# Side-chain replacements in a minibinder for a bacterial ASCH domain protein

## The starting interface

The starting design was a helical minibinder of 93 residues, modelled against a bacterial ASCH domain-containing protein.

Target sequence: MILFKPQHVEKILRGEKTQTRRLGKKRWNVGAVHQAKTKLFGEPFARLRITGVRQEPLDEISEEDARREGYANSHEYLGAFRKINLAGAADAHRYWTQLVWVVDFELVKEAT

Starting binder sequence: HRFSAEELREYIKFIIYDSDDYIIILELKGERRAARRYRRRLERIRRKFKRAKPSDTRRLFRILRELAEFLYEVAKEAGQPTDDIEELLRILR

Co-folded model of the target and the binder:
């Protein structure tokens, strides 16, 4: 499963958000299908197929990839990343070069 | 609420990954000594999970409770929201 902030749900469902960046270890593999949720014990809002997995420094996000993250540009994405993950951190200098897993995905369409 | 062994294993794996993320946040904030202590604790719990039989729901549930308590501690030290973790702990009591 993959958890998202509630603010990303509609962007994912509309196909505007097709990428997410994650700290830590590699946990998703190309071709796998995952439930997308906003809470661990919640109902999924979608199913996502993983289409790409790579590692890169956080500050190497392209403008195209920022749009795939659902942001207007890289500056807005990096600001949101810092606010979400590093709120209250005094040492912001190191997070720019922090390696992240870039996970590309597509919405799996379900029959109703 | 009663969990299957498969659900318990899925939740355990997820919380292990979330705990790693909070430990990285501690490192980025310069809390290196605390981050090393949390990594050692997390590794001990990971070994308990690795040794547990896949169908042992009682042991898997105990591991999940230990991980949820651990997740609360590391998230709080990392200055991250704990509301969803507090809800998780209530469900597991």
């Amino acid at each position: 499963m993959i958890l998202f902030k509630p603010q990303h749900v509609e962007k994912i469902l509309r196909g505007e958000k097709t990428q997410t960046r994650r700290l830590g270890k590699k946990r998703w593999n190309v071709g796998a299908v995952h439930q997308a949720k906003t809470k661990l014990f919640g109902e999924p809002f979608a199913r996502l197929r993983i289409t790409g997995v790579r590692q890169e420094p956080l500050d190497e996000i392209s403008e195209e990839d920022a749009r795939r993250e659902g942001y207007a540009n890289s500056h807005e994405y990096l600001g949101a990343f810092r606010k979400i993950n590093l709120a209250g951190a005094a040492d912001a200098h190191r997070y720019w070069t922090q390696l992240v897993w870039v996970v590309d995905f597509e919405l799996v369409k379900e029959a109703t | 609420h009663r969990f299957s062994a498969e659900e318990l294993r899925e939740y355990i794996k997820f919380i292990i990954y979330d705990s790693d993320d909070y430990i990285i946040i501690l490192e980025l904030k310069g809390e290196r000594r605390a981050a090393r202590r949390y990594r050692r604790r997390l590794e001990r719990i990971r070994r308990k999970f690795k040794r547990a039989k896949p169908s042992d729901t009682r042991r898997l549930f105990r591991i999940l409770r230990e991980l949820a308590e651990f997740l609360y501690e590391v998230a709080k030290e990392a200055g991250q929201p704990t509301d969803d973790i507090e809800e998780l702990l209530r469900i597991l009591r």

Binder helix 1 lay across the target. Near its beginning, Y11, F14 and I15 packed against target L40, while neighbouring target F41 was surrounded by binder F3, Y11 and the helix 4 residues L88, I91 and L92. Further along helix 1, I25 met target L23 and N85, L28 reached target L86, Y95 and Q98, and K29 hydrogen-bonded to the backbone of target A87. Binder E87 formed a salt bridge with target K39.

All structures and binding outcomes described here were computed, not measured. Each step was made on, and compared with, the best design so far, called the parent.

## Helices 1 and 4 against the target

The first step combined Y17H and L88N. Binder Y17 had rested against target R27, and L88 against target F41. Predicted affinity was higher, and the variant became the parent. Both new residues kept the same partners, while binder L64 now reached target F41 and E87 packed against target K39. Smaller side chains may have let the neighbours settle closer, but neither replacement could be credited alone.

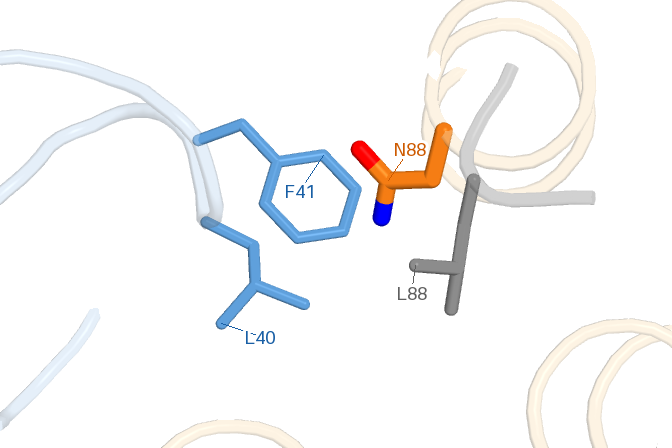
The L88N replacement beside target L40 and F41, with the old side chain in gray, the new one in orange and target residues in blue. Each close-up shows one of several predicted models, with close polar atoms joined by dashes; only those that persist from model to model count as bonds in the text.

In step 2, L28Q replaced a leucine that in the parent lay against target Y95 and Q98. This lowered predicted affinity. The glutamine only grazed target R94 and Q98, and binder Q80 lost its hydrogen bond to the backbone of target N85. A polar amide was probably a poor substitute for hydrocarbon beside the target's tyrosine ring.

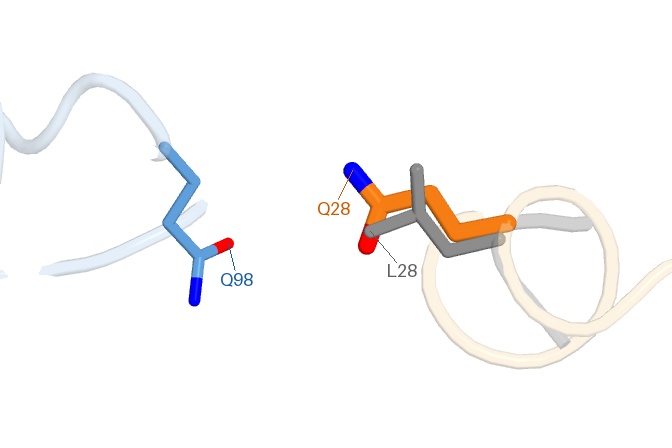
L28Q near target Q98, with the old binder laid onto the new pose.

Step 3 introduced N88F and L92F at positions that both touched target F41. Predicted affinity was essentially unchanged, so the parent stayed. F88 reached target L40 as well as F41, but F92 made no consistent contact. Binder Y11 gained hydrogen bonds to target K37 and the L40 backbone while losing its packing on F41. The gains and losses appeared to cancel.

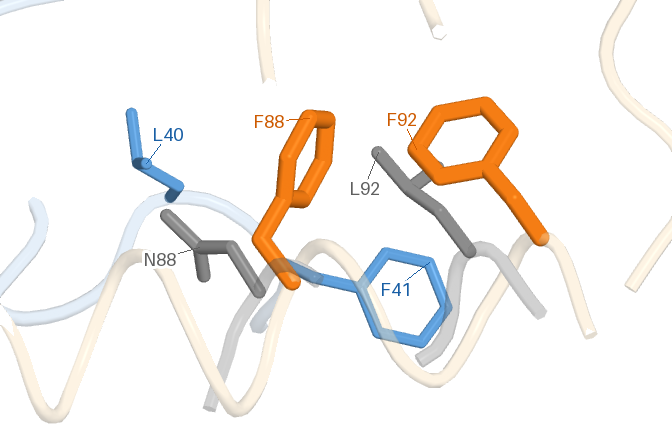
N88F and L92F beside target L40 and F41.

Y11Q and I91V came together in step 4. The tyrosine had spanned target M1, L40 and F41, and the isoleucine had touched F41. Predicted affinity was far lower, and the binder could no longer be placed reliably. Removing an aromatic ring and shortening a nearby aliphatic side chain plausibly stripped too much nonpolar surface from this patch.

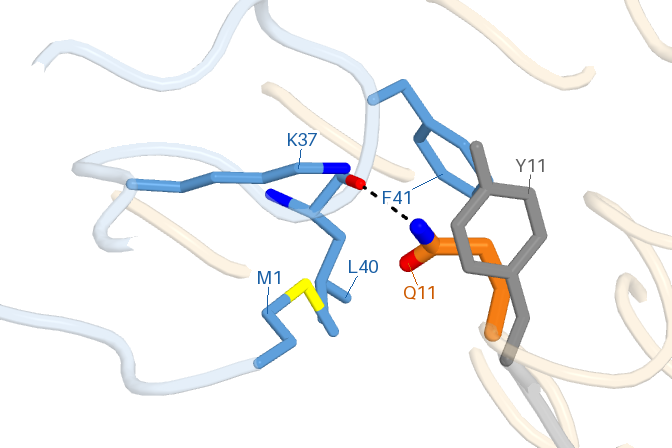
Y11Q with target M1, K37, L40 and F41.

Step 5 made the single replacement L92M, at another neighbour of target F41. Predicted affinity held about level, and the leucine was retained. Methionine still packed against F41, suggesting that a flexible hydrophobic chain could do the same job, although binder Q80 lost its contacts with target N85.

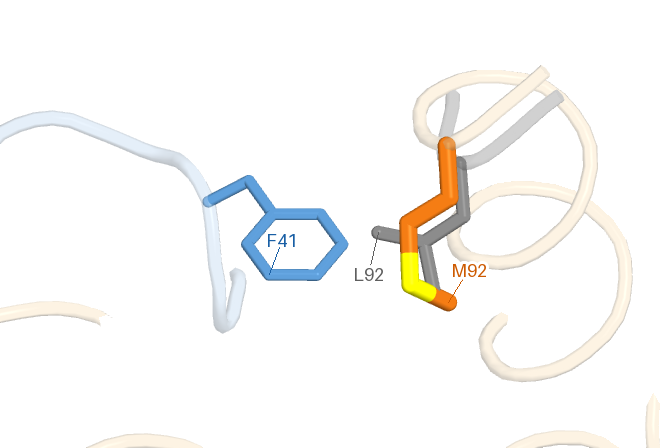
L92M beside target F41.

## The two ends of helix 1

L28I, in step 6, exchanged the leucine facing target Y95 and Q98 for its isomer. It made no appreciable difference to predicted affinity and was not kept. Isoleucine touched the same residues, so the position of the branch seemed to matter little while size and hydrophobicity were preserved.

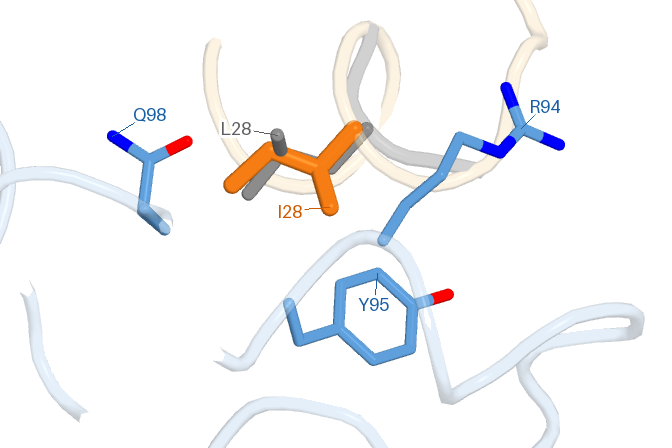
L28I with target R94, Y95 and Q98.

Step 7 paired I25T with R32D. Binder I25 had packed against target L23, whereas R32 had no persistent partner in the parent. The pair gave lower predicted affinity. T25 left L23 and only brushed target N85, and D32 made marginal contact with target R94. An acid near that arginine might have been expected to help, but any benefit was apparently outweighed, perhaps by the loss of nonpolar packing at position 25.

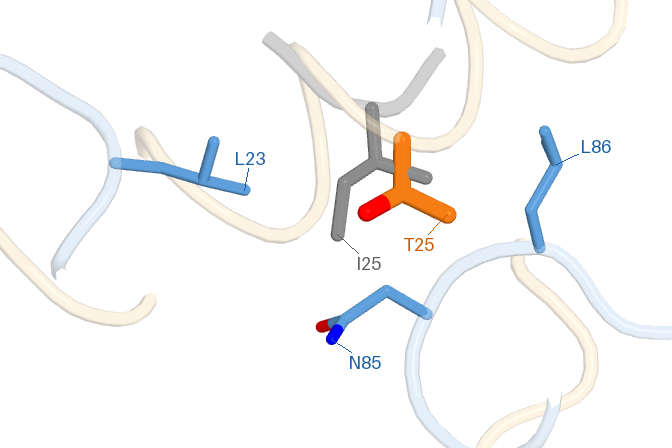
I25T with target L23, N85 and L86.

In step 8, Y11E replaced the ring lying on target M1, L40 and F41, and L92F replaced a leucine touching F41. Predicted affinity fell sharply, with no dependable bound arrangement. L92F had been tolerated in step 3, albeit alongside N88F, which made the glutamate the likelier cause. Burying a carboxylate among nonpolar side chains carries a high cost in lost hydration.

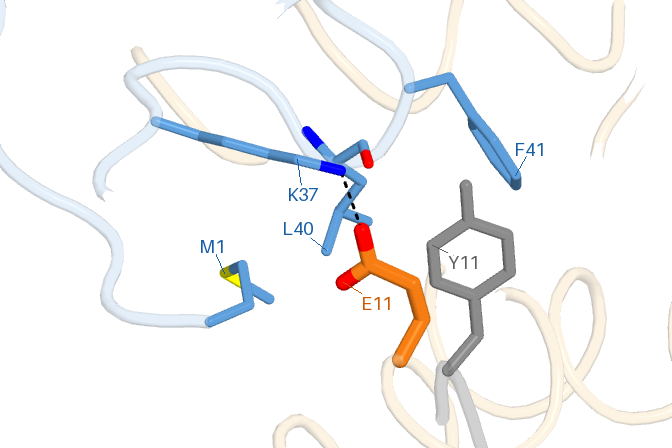
Y11E with target M1, K37, L40 and F41.

Step 9 combined E10R and L64F, whose original side chains touched target M1 and F41, respectively. The variant was lower in predicted affinity. R10 lost M1, and although F64 reached both target L40 and F41, binder I15 no longer packed on L40. The larger ring may have displaced existing contacts, or the charge reversal may have been responsible.

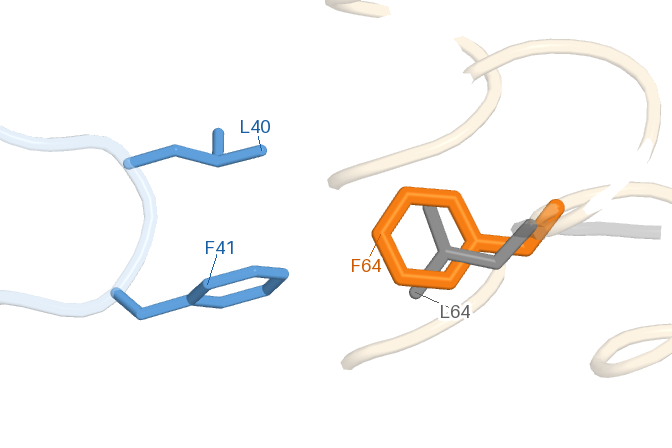
L64F beside target L40 and F41.

Step 10 tested L28M, again replacing the leucine against target Y95 and Q98. Predicted affinity rose, and this design became the parent. Methionine kept those partners and extended to target F81 and L86, while binder Q80 gained a hydrogen bond to the backbone of target I84. The long, unbranched, nonpolar chain probably filled the hydrophobic recess more fully than leucine or isoleucine, without the polarity of glutamine.

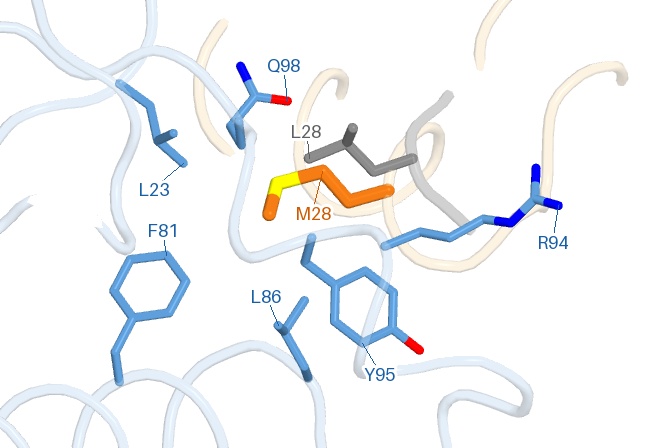
L28M among target L23, F81, L86, R94, Y95 and Q98.

## Around target F41 and Y95

Y11W and Q80G were introduced in step 11. Binder Y11 had covered target M1, L40 and F41, and Q80 had hydrogen-bonded to the backbone of target I84 and N85. Predicted affinity was lower. Tryptophan retained L40 and F41 but not M1, binder F3 lost F41, and glycine made no lasting contact. Either a poorly fitting ring or the missing side chain at position 80 could have accounted for the decline.

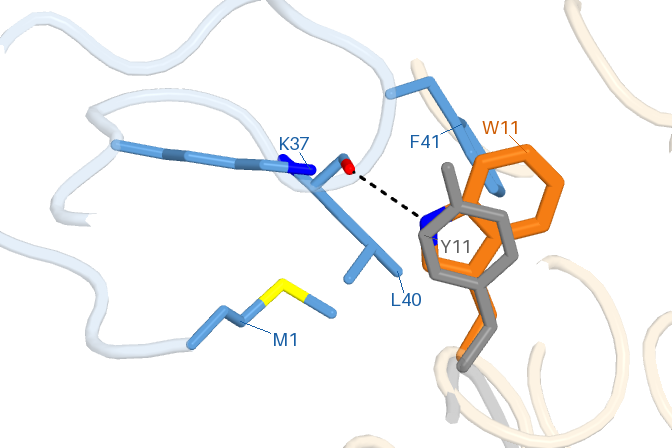
Y11W with target M1, K37, L40 and F41.

Step 12 made F3Y and I91T, both at residues packed against target F41. Together they reduced predicted affinity. Both new side chains still touched F41, so the contacts alone did not explain the result. Each added a hydroxyl group, which may have been unwelcome beside a nonpolar ring.

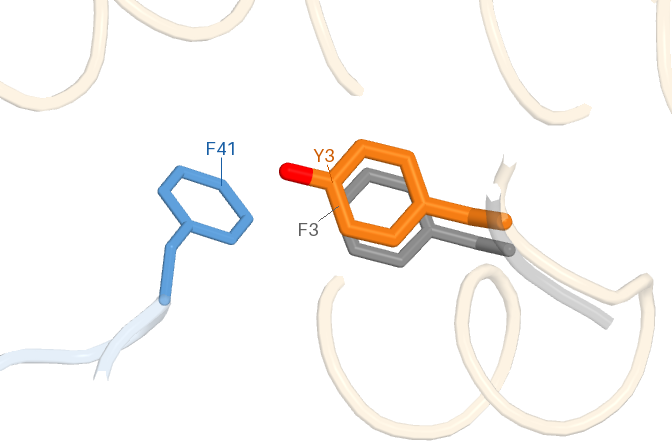
F3Y beside target F41.

In step 13, Y11H altered the residue spanning target M1, L40 and F41, and I91M altered another partner of F41. Lower predicted affinity followed. M91 stayed on F41 and H11 on L40 and F41, but the M1 contact disappeared, as did a salt bridge between binder D84 and target K39. Like tryptophan, histidine seemed unable to cover the whole patch, though its effect was not isolated.

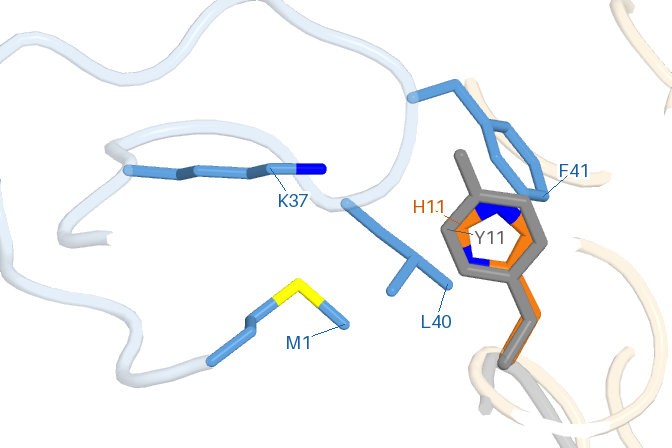
Y11H with target M1, K37, L40 and F41.

Step 14 joined E10R with L64E, replacing side chains that touched target M1 and F41, respectively. Predicted affinity dropped. R10 again lost M1, and E64 scarcely reached F41. A charge was probably ill suited to the edge of this hydrophobic cluster, but because E10R accompanied both replacements of L64, it could have explained both declines.

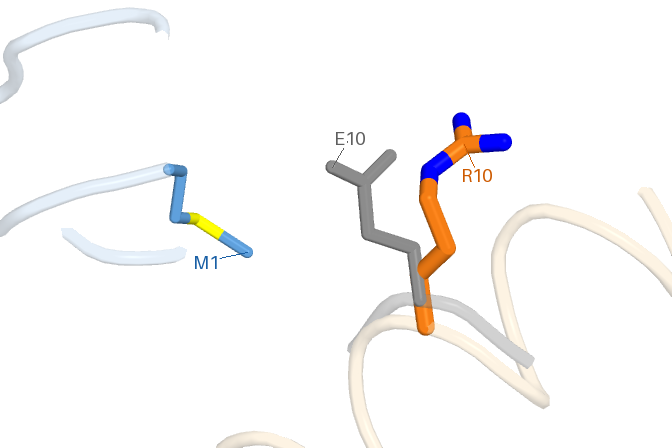
E10R near target M1.

M28D and I91Q made up step 15. The methionine had contacted target F81, L86, Y95 and Q98, and the isoleucine target F41. Predicted affinity was much lower, and no convincing complex emerged. Placing a short acid in one hydrophobic site and an amide in the other probably weakened both ends of the interface at once.

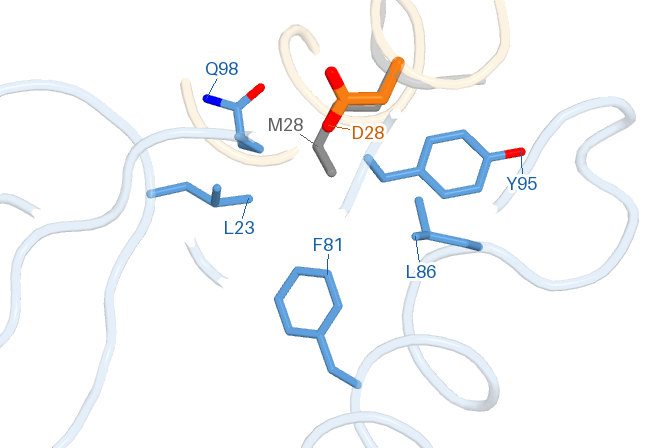
M28D with target L23, F81, L86, Y95 and Q98, the variant laid onto the earlier design's pose.

## Beside target L23, R27 and N85

Step 16 combined D21A and Q80L. Binder D21 had lain against target L23, and Q80 had hydrogen-bonded to the backbone of target I84 and N85. The result was higher predicted affinity and a new parent. Alanine kept the L23 contact, and leucine packed against N85 in place of the hydrogen bonds. Removing a charge next to the target's leucine may have helped, as may the nonpolar packing at position 80, but the contributions were not separated.

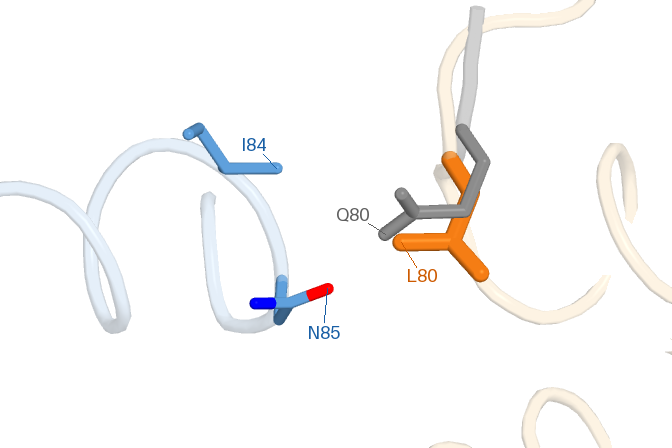
Q80L beside target I84 and N85.

In step 17, H17Y restored the original tyrosine where histidine touched target R27, and D18E lengthened a residue with no regular target contact. Predicted affinity remained about the same, and the parent was kept. Y17 reached target K25 as well as R27, and binder D20 also met K25, while E18 remained unengaged. These extra contacts apparently added little, and either ring seemed acceptable at position 17.

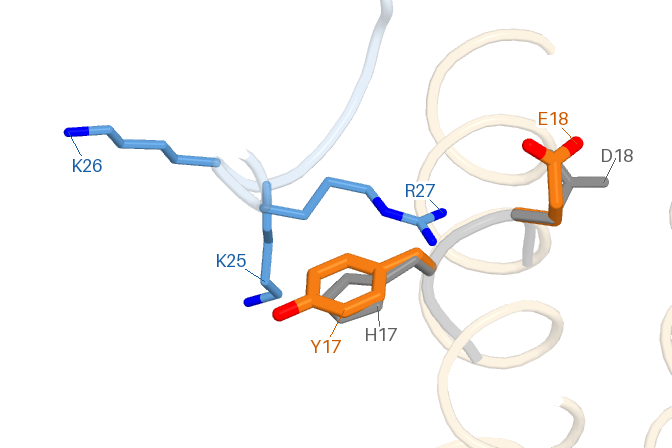
H17Y and D18E near target K25, K26 and R27.

## The interface as a whole

The best design was that of step 16, carrying Y17H, D21A, L28M, Q80L and L88N. Its predicted affinity was far higher than that of the starting design, and its interface was modelled with confidence.

Final binder sequence: HRFSAEELREYIKFIIHDSDAYIIILEMKGERRAARRYRRRLERIRRKFKRAKPSDTRRLFRILRELAEFLYEVAKEAGLPTDDIEENLRILR

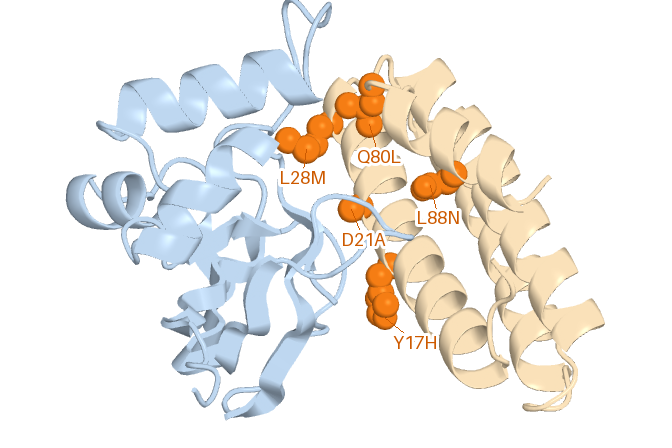
The final complex, with the target in pale blue, the binder in pale orange and side chains differing from the start as orange spheres.

The predictions favored a binder that covered two hydrophobic sites. At target M1, L40 and F41, they favored tyrosine at binder position 11, supported by F3, F14, I15, L64 and I91. Every variant that replaced Y11 or I91 had lower predicted affinity, although each carried a second replacement. Positions 88 and 92 were more permissive, with asparagine or phenylalanine tolerated at 88 and leucine or methionine at 92.

At target F81, L86, Y95 and Q98, single replacements gave the clearest preference: binder position 28 was best served by methionine, followed by leucine or isoleucine, with glutamine behind them. Nearby, the favored design offered nonpolar A21, I25 and L80 to target L23 and N85. It also retained the hydrogen bond from binder K29 to the backbone of target A87, and salt bridges from binder D84 and E87 to target K39, though these were never tested directly. The predictions argued against charged or small polar side chains at binder positions 11, 28 and 91, and, less firmly, against arginine at 10 and threonine at 25.